# A nanobody against the helix and strand of an HMA domain

Let's begin with a cysteine. It sits on a helix of our target, an HMA domain-containing protein from the grass family Poaceae, and the nanobody's CDR2 loop leans against it while pairing, backbone to backbone, with a nearby target strand.

Here is the target: MPTIIVSVDLECGRCRAKIQKVLNRIQEKGEFCIDDIDFDEKNNKVKVTGPFDPDKLADKLCCKACKIIKQIEIVEPRRPSPRRSPRRRSRPRHRRRRRRSRPAAAGYS

And here is the starting nanobody: QVKLEESGGGSVQTGGSLRLTCAASGRTDSIYVIGWFRQAPGKEREFVSGIHWKMPIVGYADSVKGRFTISRDNAKNTVDLQMNSLKPEDTAIYYCAAMIGPDSMSKQEAYDYWGQGTQVTVSS

Computed backbone of the complex, before any changes:
């Protein structure tokens, strides 16, 4: 299960209320499927777990609560299966990203 | 255009530490994410860690979490990877890469610019 760990000053009542409100709205809209939200007040962390896309959820949280978030850590689960690349998150075009930055050449000289 | 140069590689014994630096130059304001990848002989290149250029978002592969720390210095246009508690399985060529358009930080196909790599060797 993807997990993100959000660093917020949970001893600050305004900050705690803000992050809770933002997370509640995200759940209400249904854009992300969240299985668990765990507030670790001693360590100032909010751990969010679910089958969501962690990069997209992290972006949404930074967009909605940027002033109170000190850091988001994306925790990668066990490695997913190889993607056929080059393509899917919406891809197409022939080659989305021209491959000019692959280090293949550097590895061979 | 973005250019990337890795430094800090070398040889250490198991349990040792190394600090890698990725120095970015050129149109660095276009960078979305800087990522570190590594490739050991005979294996596929794999994601190690990534950091957003402007937002406070970081990520780590499970195999390095707790041992590696990524950080950014925007004044110097650098990203560092502090590698502690190194193991022989961390031996690889480490590459830094820059992603311009938003995508998942662990997806190597999303990265547009790559450095030439720096060797890290961890001996028993």
């Amino acid at each position: 299960m993807p997990t993100i760990i959000v660093s917020v000053d949970l001893e600050c009542g305004r900050c705690r209320a803000k992050i809770q409100k933002v997370l509640n709205r995200i759940q209400e809209k249904g854009e992300f499927c969240i299985d668990d939200i765990d507030f670790d007040e001693k360590n100032n962390k909010v751990k969010v777990t679910g089958p969501f896309d962690p990069d997209k959820l992290a972006d949404k949280l930074c967009c909605k609560a940027c002033k109170i978030i000190k850091q988001i850590e994306i925790v990668e689960p066990r490695r997913p299966s190889p993607r056929r690349s080059p393509r899917r998150r919406s891809r197409p075009r022939h080659r989305r990203r021209r491959r000019r930055s692959r280090p293949a050449a550097a590895g061979y000289s | 255009q973005v250019k990337l140069e890795e430094s800090g590689g070398g040889s250490v014994q198991t349990g040792g530490s190394l600090r890698l630096t990725c120095a970015a130059s050129g149109r660095t304001d276009s960078i979305y994410v800087i990522g570190w990848f590594r490739q050991a002989p005979g294996k596929e290149r794999e994601f190690v860690s990534g950091i957003h250029w402007k937002m406070p978002i970081v990520g780590y592969a499970d195999s390095v979490k707790g041992r590696f720390t990524i950080s950014r210095d925007n004044a110097k246009n650098t990203v560092d990877l502090q590698m502690n508690s190194l193991k022989p399985e961390d031996t690889a060529i480490y590459y830094c890469a820059a992603m311009i358009g938003p995508d998942s930080m662990s997806k190597q196909e999303a990265y547009d610019y790559w450095g030439q790599g720096t060797q890290v060797t961890v001996s028993s």

Every structure and every gain or loss in binding is a computational prediction, unchecked by experiment. Numbering is sequential along each chain and follows no antibody scheme. Residues belong to the nanobody unless I assign them to the target. Each variant is made from, and compared with, the working design, our best so far.

## The binding loops

We start in CDR3 with K107D and E109D, where neither original residue has a steady partner. Predicted binding is essentially unchanged, so we keep the starting design. The aspartates find no lasting contacts either, which may be why they matter so little.

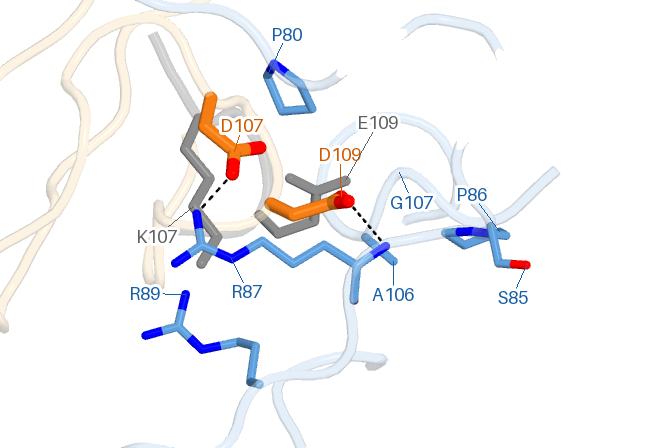
K107D and E109D, old side chains gray and new ones orange, with target residues including R87 and R89 in blue. Throughout, dashed lines are the polar contacts of just the one model drawn; the text counts only contacts that most of the models share.

Next come Y32P in CDR1 and G59E in CDR2. Y32 hydrogen-bonds to target D59, while G59 grazes target I74. Predicted binding is sharply reduced. E59 rests against target I74, but proline offers no replacement hydrogen bond, and S104 and M105 lose theirs to target D55. Either change could be responsible.

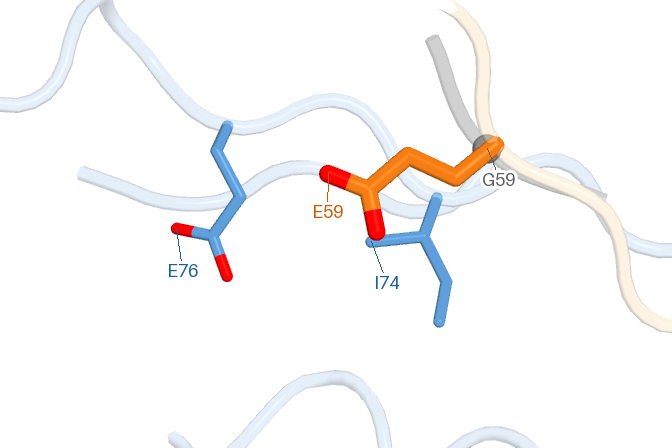
G59E beside target I74 and E76.

H52T shortens a CDR2 residue that only brushes target D59. This variant underperforms in silico. Threonine makes no steady contact and the nanobody shifts, so the histidine ring may help to seat the loop.

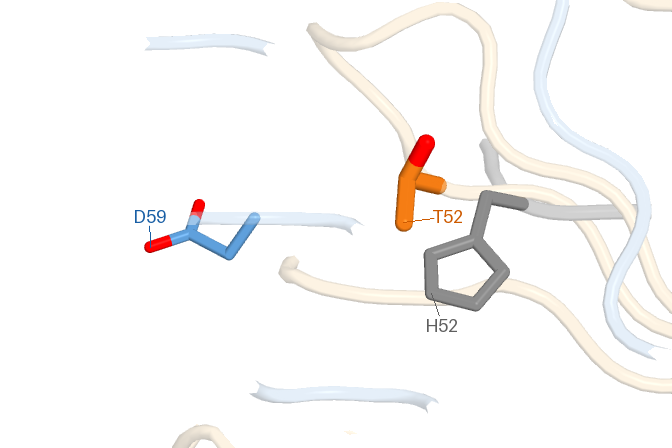
H52T beside target D59.

Now consider P56Y. This CDR2 proline nestles against target C62, K70 and Q71, and its backbone hydrogen-bonds to that of target I72. The change is computed to be strongly unfavorable. The backbone bond survives, but the packing disappears. Proline's compact, rigid ring probably suits this corner better than a long aromatic side chain.

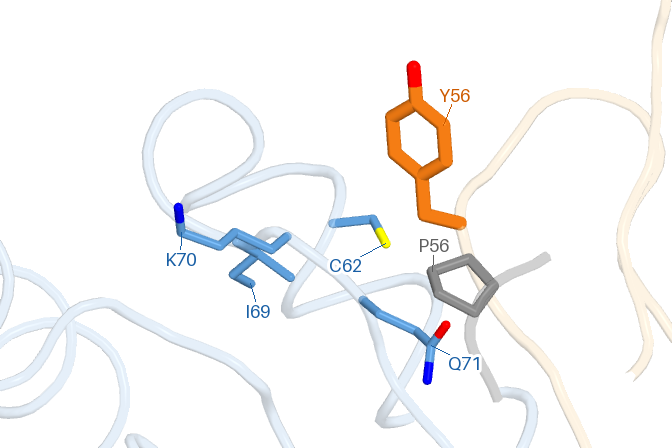
P56Y with target C62, I69, K70 and Q71.

## The far end of CDR3

K107W and Y111D replace residues with no regular hold on the target. The pair comes out far behind in the prediction. Tryptophan reaches target I74, yet S104 and M105 let go of target D55. The new hydrophobic contact appears not to compensate for a displaced loop.

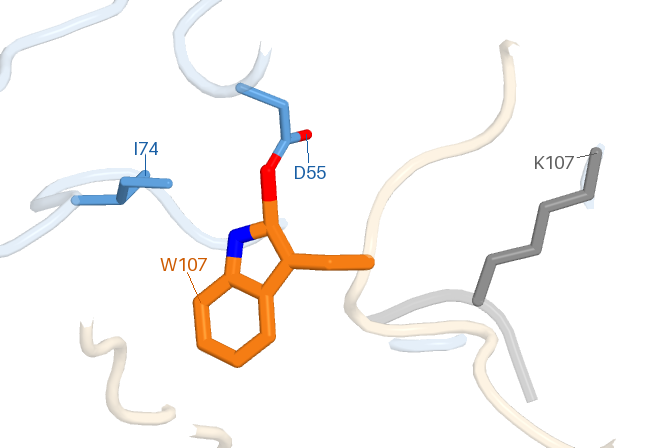
K107W near target D55 and I74, with the old binder laid onto the new pose.

What about A110V with Y111N? Again, neither original residue steadily touches the target. Predicted binding is greatly reduced. The replacements stay unengaged, and the hydrogen bonds to target D55 vanish again, suggesting that this stretch supports the loop indirectly.

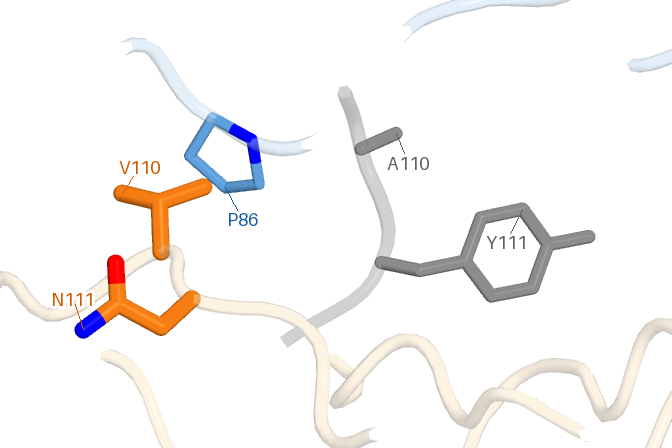
A110V and Y111N near target P86, with the old binder superimposed on the new pose.

Y111P and D112Y also alter positions without stable target partners. The variant comes out behind in the prediction. The pose moves, but the contacts offer no explanation. Y111 may help shape CDR3, although none of these variants changes it alone.

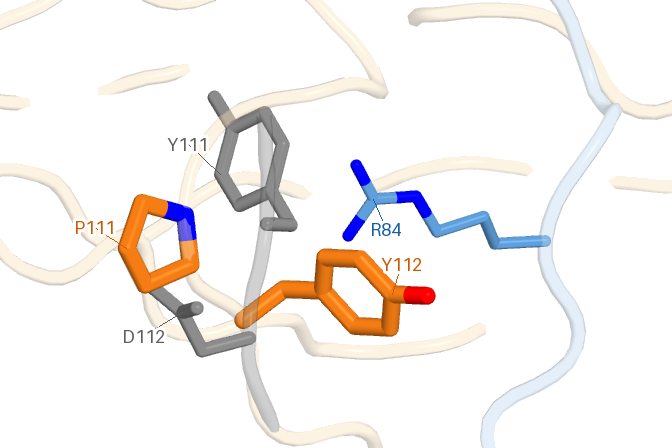
Y111P and D112Y near target R84, with the old binder overlaid on the new pose.

## Against the target helix

Y32R and M55Y replace the tyrosine bonded to target D59 and the CDR2 methionine resting on target C62. Together they are computed to be unfavorable. R32 forms a salt bridge with target D59, and Y55 lies against target D59 and C62. However, S104 loses its bond to target D55 and framework K65 leaves target V75, so the local gains may come at the expense of the overall fit.

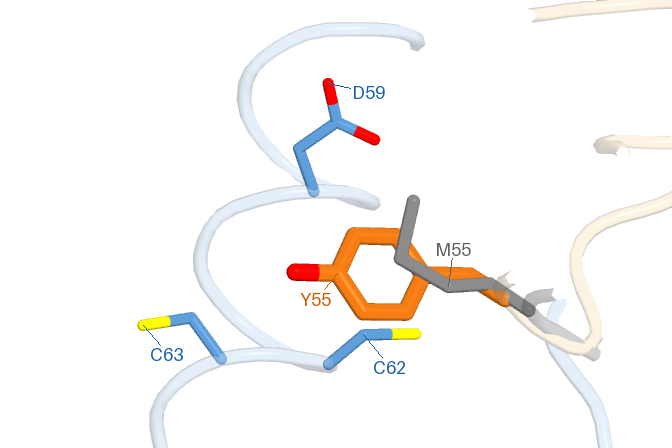
M55Y beside target D59, C62 and C63.

I57M changes a CDR2 residue tucked among target A58, C62 and I74. It underperforms by a wide margin in silico. Methionine keeps the helix contacts but trades target I74 for target I72. Branched, less flexible isoleucine likely fits better between helix and strand. Our working design is still the starting sequence.

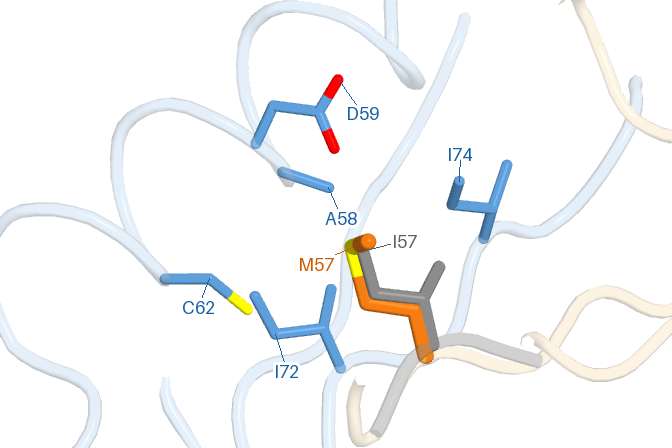
I57M among target A58, D59, C62, I72 and I74.

## CDR3 and the rim of the site

E109R reverses the charge of a residue with no steady target contact. Predicted binding is improved, and we carry the change forward. Arginine merely skims the target's terminal S109. Elsewhere, framework D62 settles against target P77 while M55 leaves target C62. The benefit may come from this repositioning, since the arginine's own contact explains little.

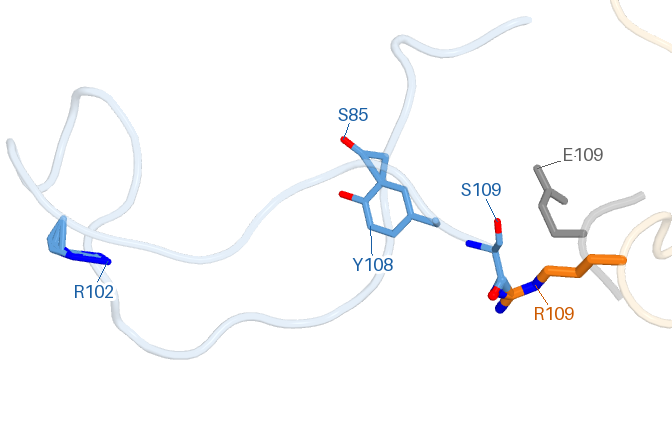
E109R with target S85, R102, Y108 and S109.

From there we try G59L and R109Y, at positions that lightly touch target I74 and target S109, respectively. The combination is computed to be highly unfavorable. No reliable bound arrangement emerges, so we cannot describe new contacts or tell which change is at fault.

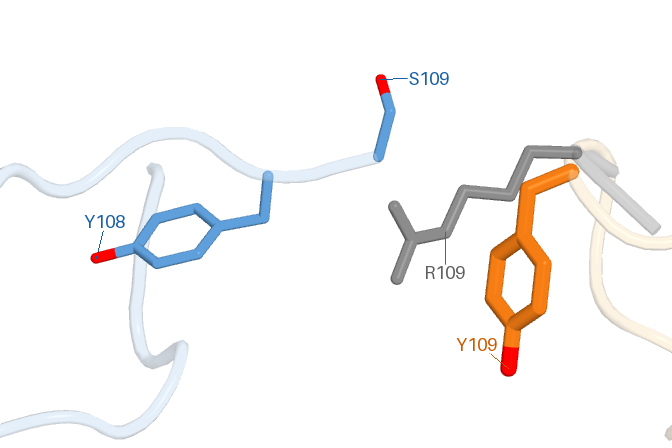
R109Y near target Y108 and S109, with the variant laid onto the earlier design's pose.

P102K and A110D put charges at CDR3 positions that lack lasting partners. This variant outperforms the working design in silico and takes its place. K102 forms a salt bridge with target D59, while D110 remains unengaged. Matching the acidic helix with a positive charge is a plausible reason, though the two changes are not tested separately.

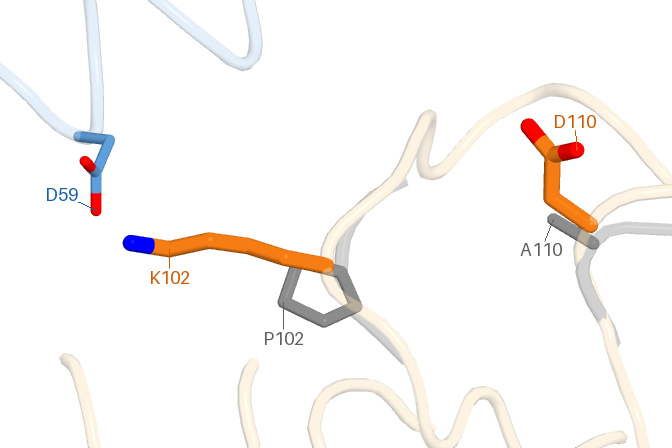
P102K and A110D with target D59.

I100L swaps one isomer for another at a CDR3 position with no steady target contact. The prediction comes out about level, and we keep isoleucine. Leucine finds no partner either, consistent with a mild change outside the interface.

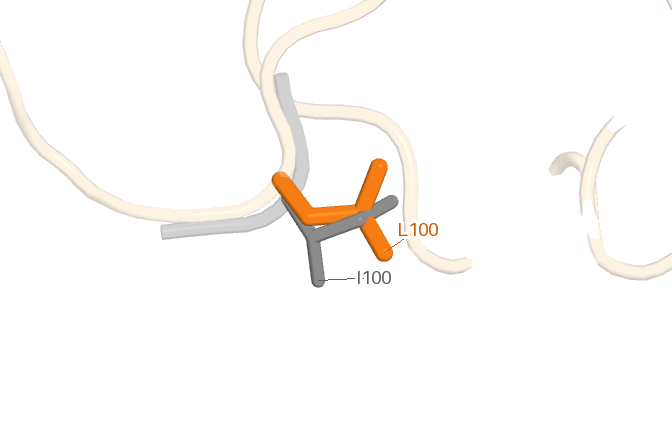
I100L, with no target residue close enough to be drawn.

Now we pair I100L with K107R, where the lysine likewise has no regular partner. Predicted binding is practically unchanged, so neither change is kept. L100 stays unengaged, and R107 just brushes target R79, apparently too lightly to matter.

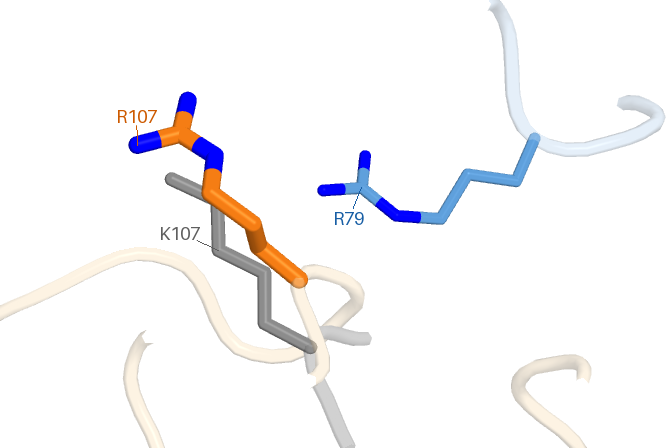
K107R beside target R79.

## Around target D55 and E76

In CDR3, D103G removes an aspartate that grazes target D55, and S104R replaces the serine hydrogen-bonded to it. The pair comes out ahead in the prediction and joins the working design. G103 still grazes target D55, while R104 lies along target D53 and P54 and forms a salt bridge with target E76.

As the nanobody shifts, H52 gains a hydrogen bond to target D55, framework E46 forms a salt bridge with target R78, and D62 bonds to that arginine's backbone. Some packing along the target strand is lost. Removing a negative charge and adding a positive one plausibly suits this acidic patch, but we cannot divide the credit.

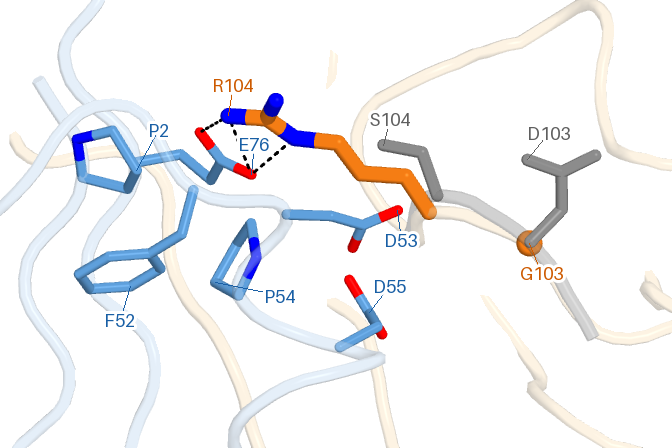
D103G and S104R near target D53, P54, D55 and E76, with the old binder laid onto the new pose.

G59S and S106F change the CDR2 glycine that skims target I74 and a CDR3 serine that touches and hydrogen-bonds to target E76. Predicted binding is reduced. S59 packs against target I74 and bonds to its backbone, but F106 meets target E76 without a hydrogen bond. Framework F47 also leaves target E76, and E46 loses its salt bridge to target R78. Depriving a carboxylate of a polar partner is a likely cost, though G59S may contribute.

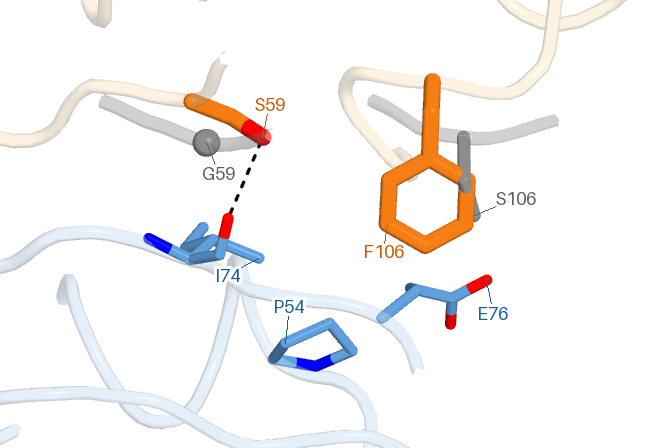
G59S and S106F with target P54, I74 and E76.

## The whole interface

The best design overall carries P102K, D103G, S104R, E109R and A110D, and its predicted binding is greatly improved over the start.

Here is its sequence: QVKLEESGGGSVQTGGSLRLTCAASGRTDSIYVIGWFRQAPGKEREFVSGIHWKMPIVGYADSVKGRFTISRDNAKNTVDLQMNSLKPEDTAIYYCAAMIGKGRMSKQRDYDYWGQGTQVTVSS

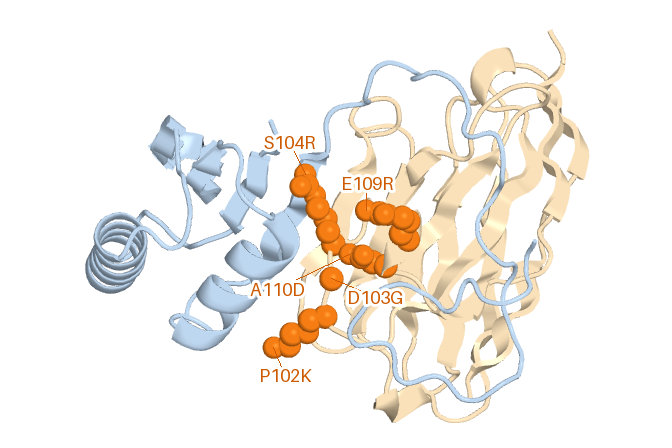
The final complex, target pale blue and binder pale orange, with side chains that differ from the start as orange spheres.

So what does this target want? The predictions favor a binder that pairs with its strand. In the confidently modelled final interface, P56, V58, Y60 and D62 make backbone bonds along target I72, I74 and E76. M55, compact P56 and branched I57 cover our opening cysteine, target C62, while K65 and E46 supply opposite charges for target E73 and target R78.

At the acidic patch, the predictions favor a long, positive side chain at 104 together with glycine at 103, plus hydrogen bonds from H52, S106 and the M105 backbone. K102, R109 and D110 belong to the favored combination but have no steady contacts in the final model.

They disfavor tyrosine at 56, methionine at 57 and threonine at 52. With less certainty, because those changes come in pairs, they also argue against replacing Y32, G59, S106 or Y111. Above all, the predictions favor adding complementary charge while preserving the CDR2 packing and a hydrogen-bonded hold on target D55.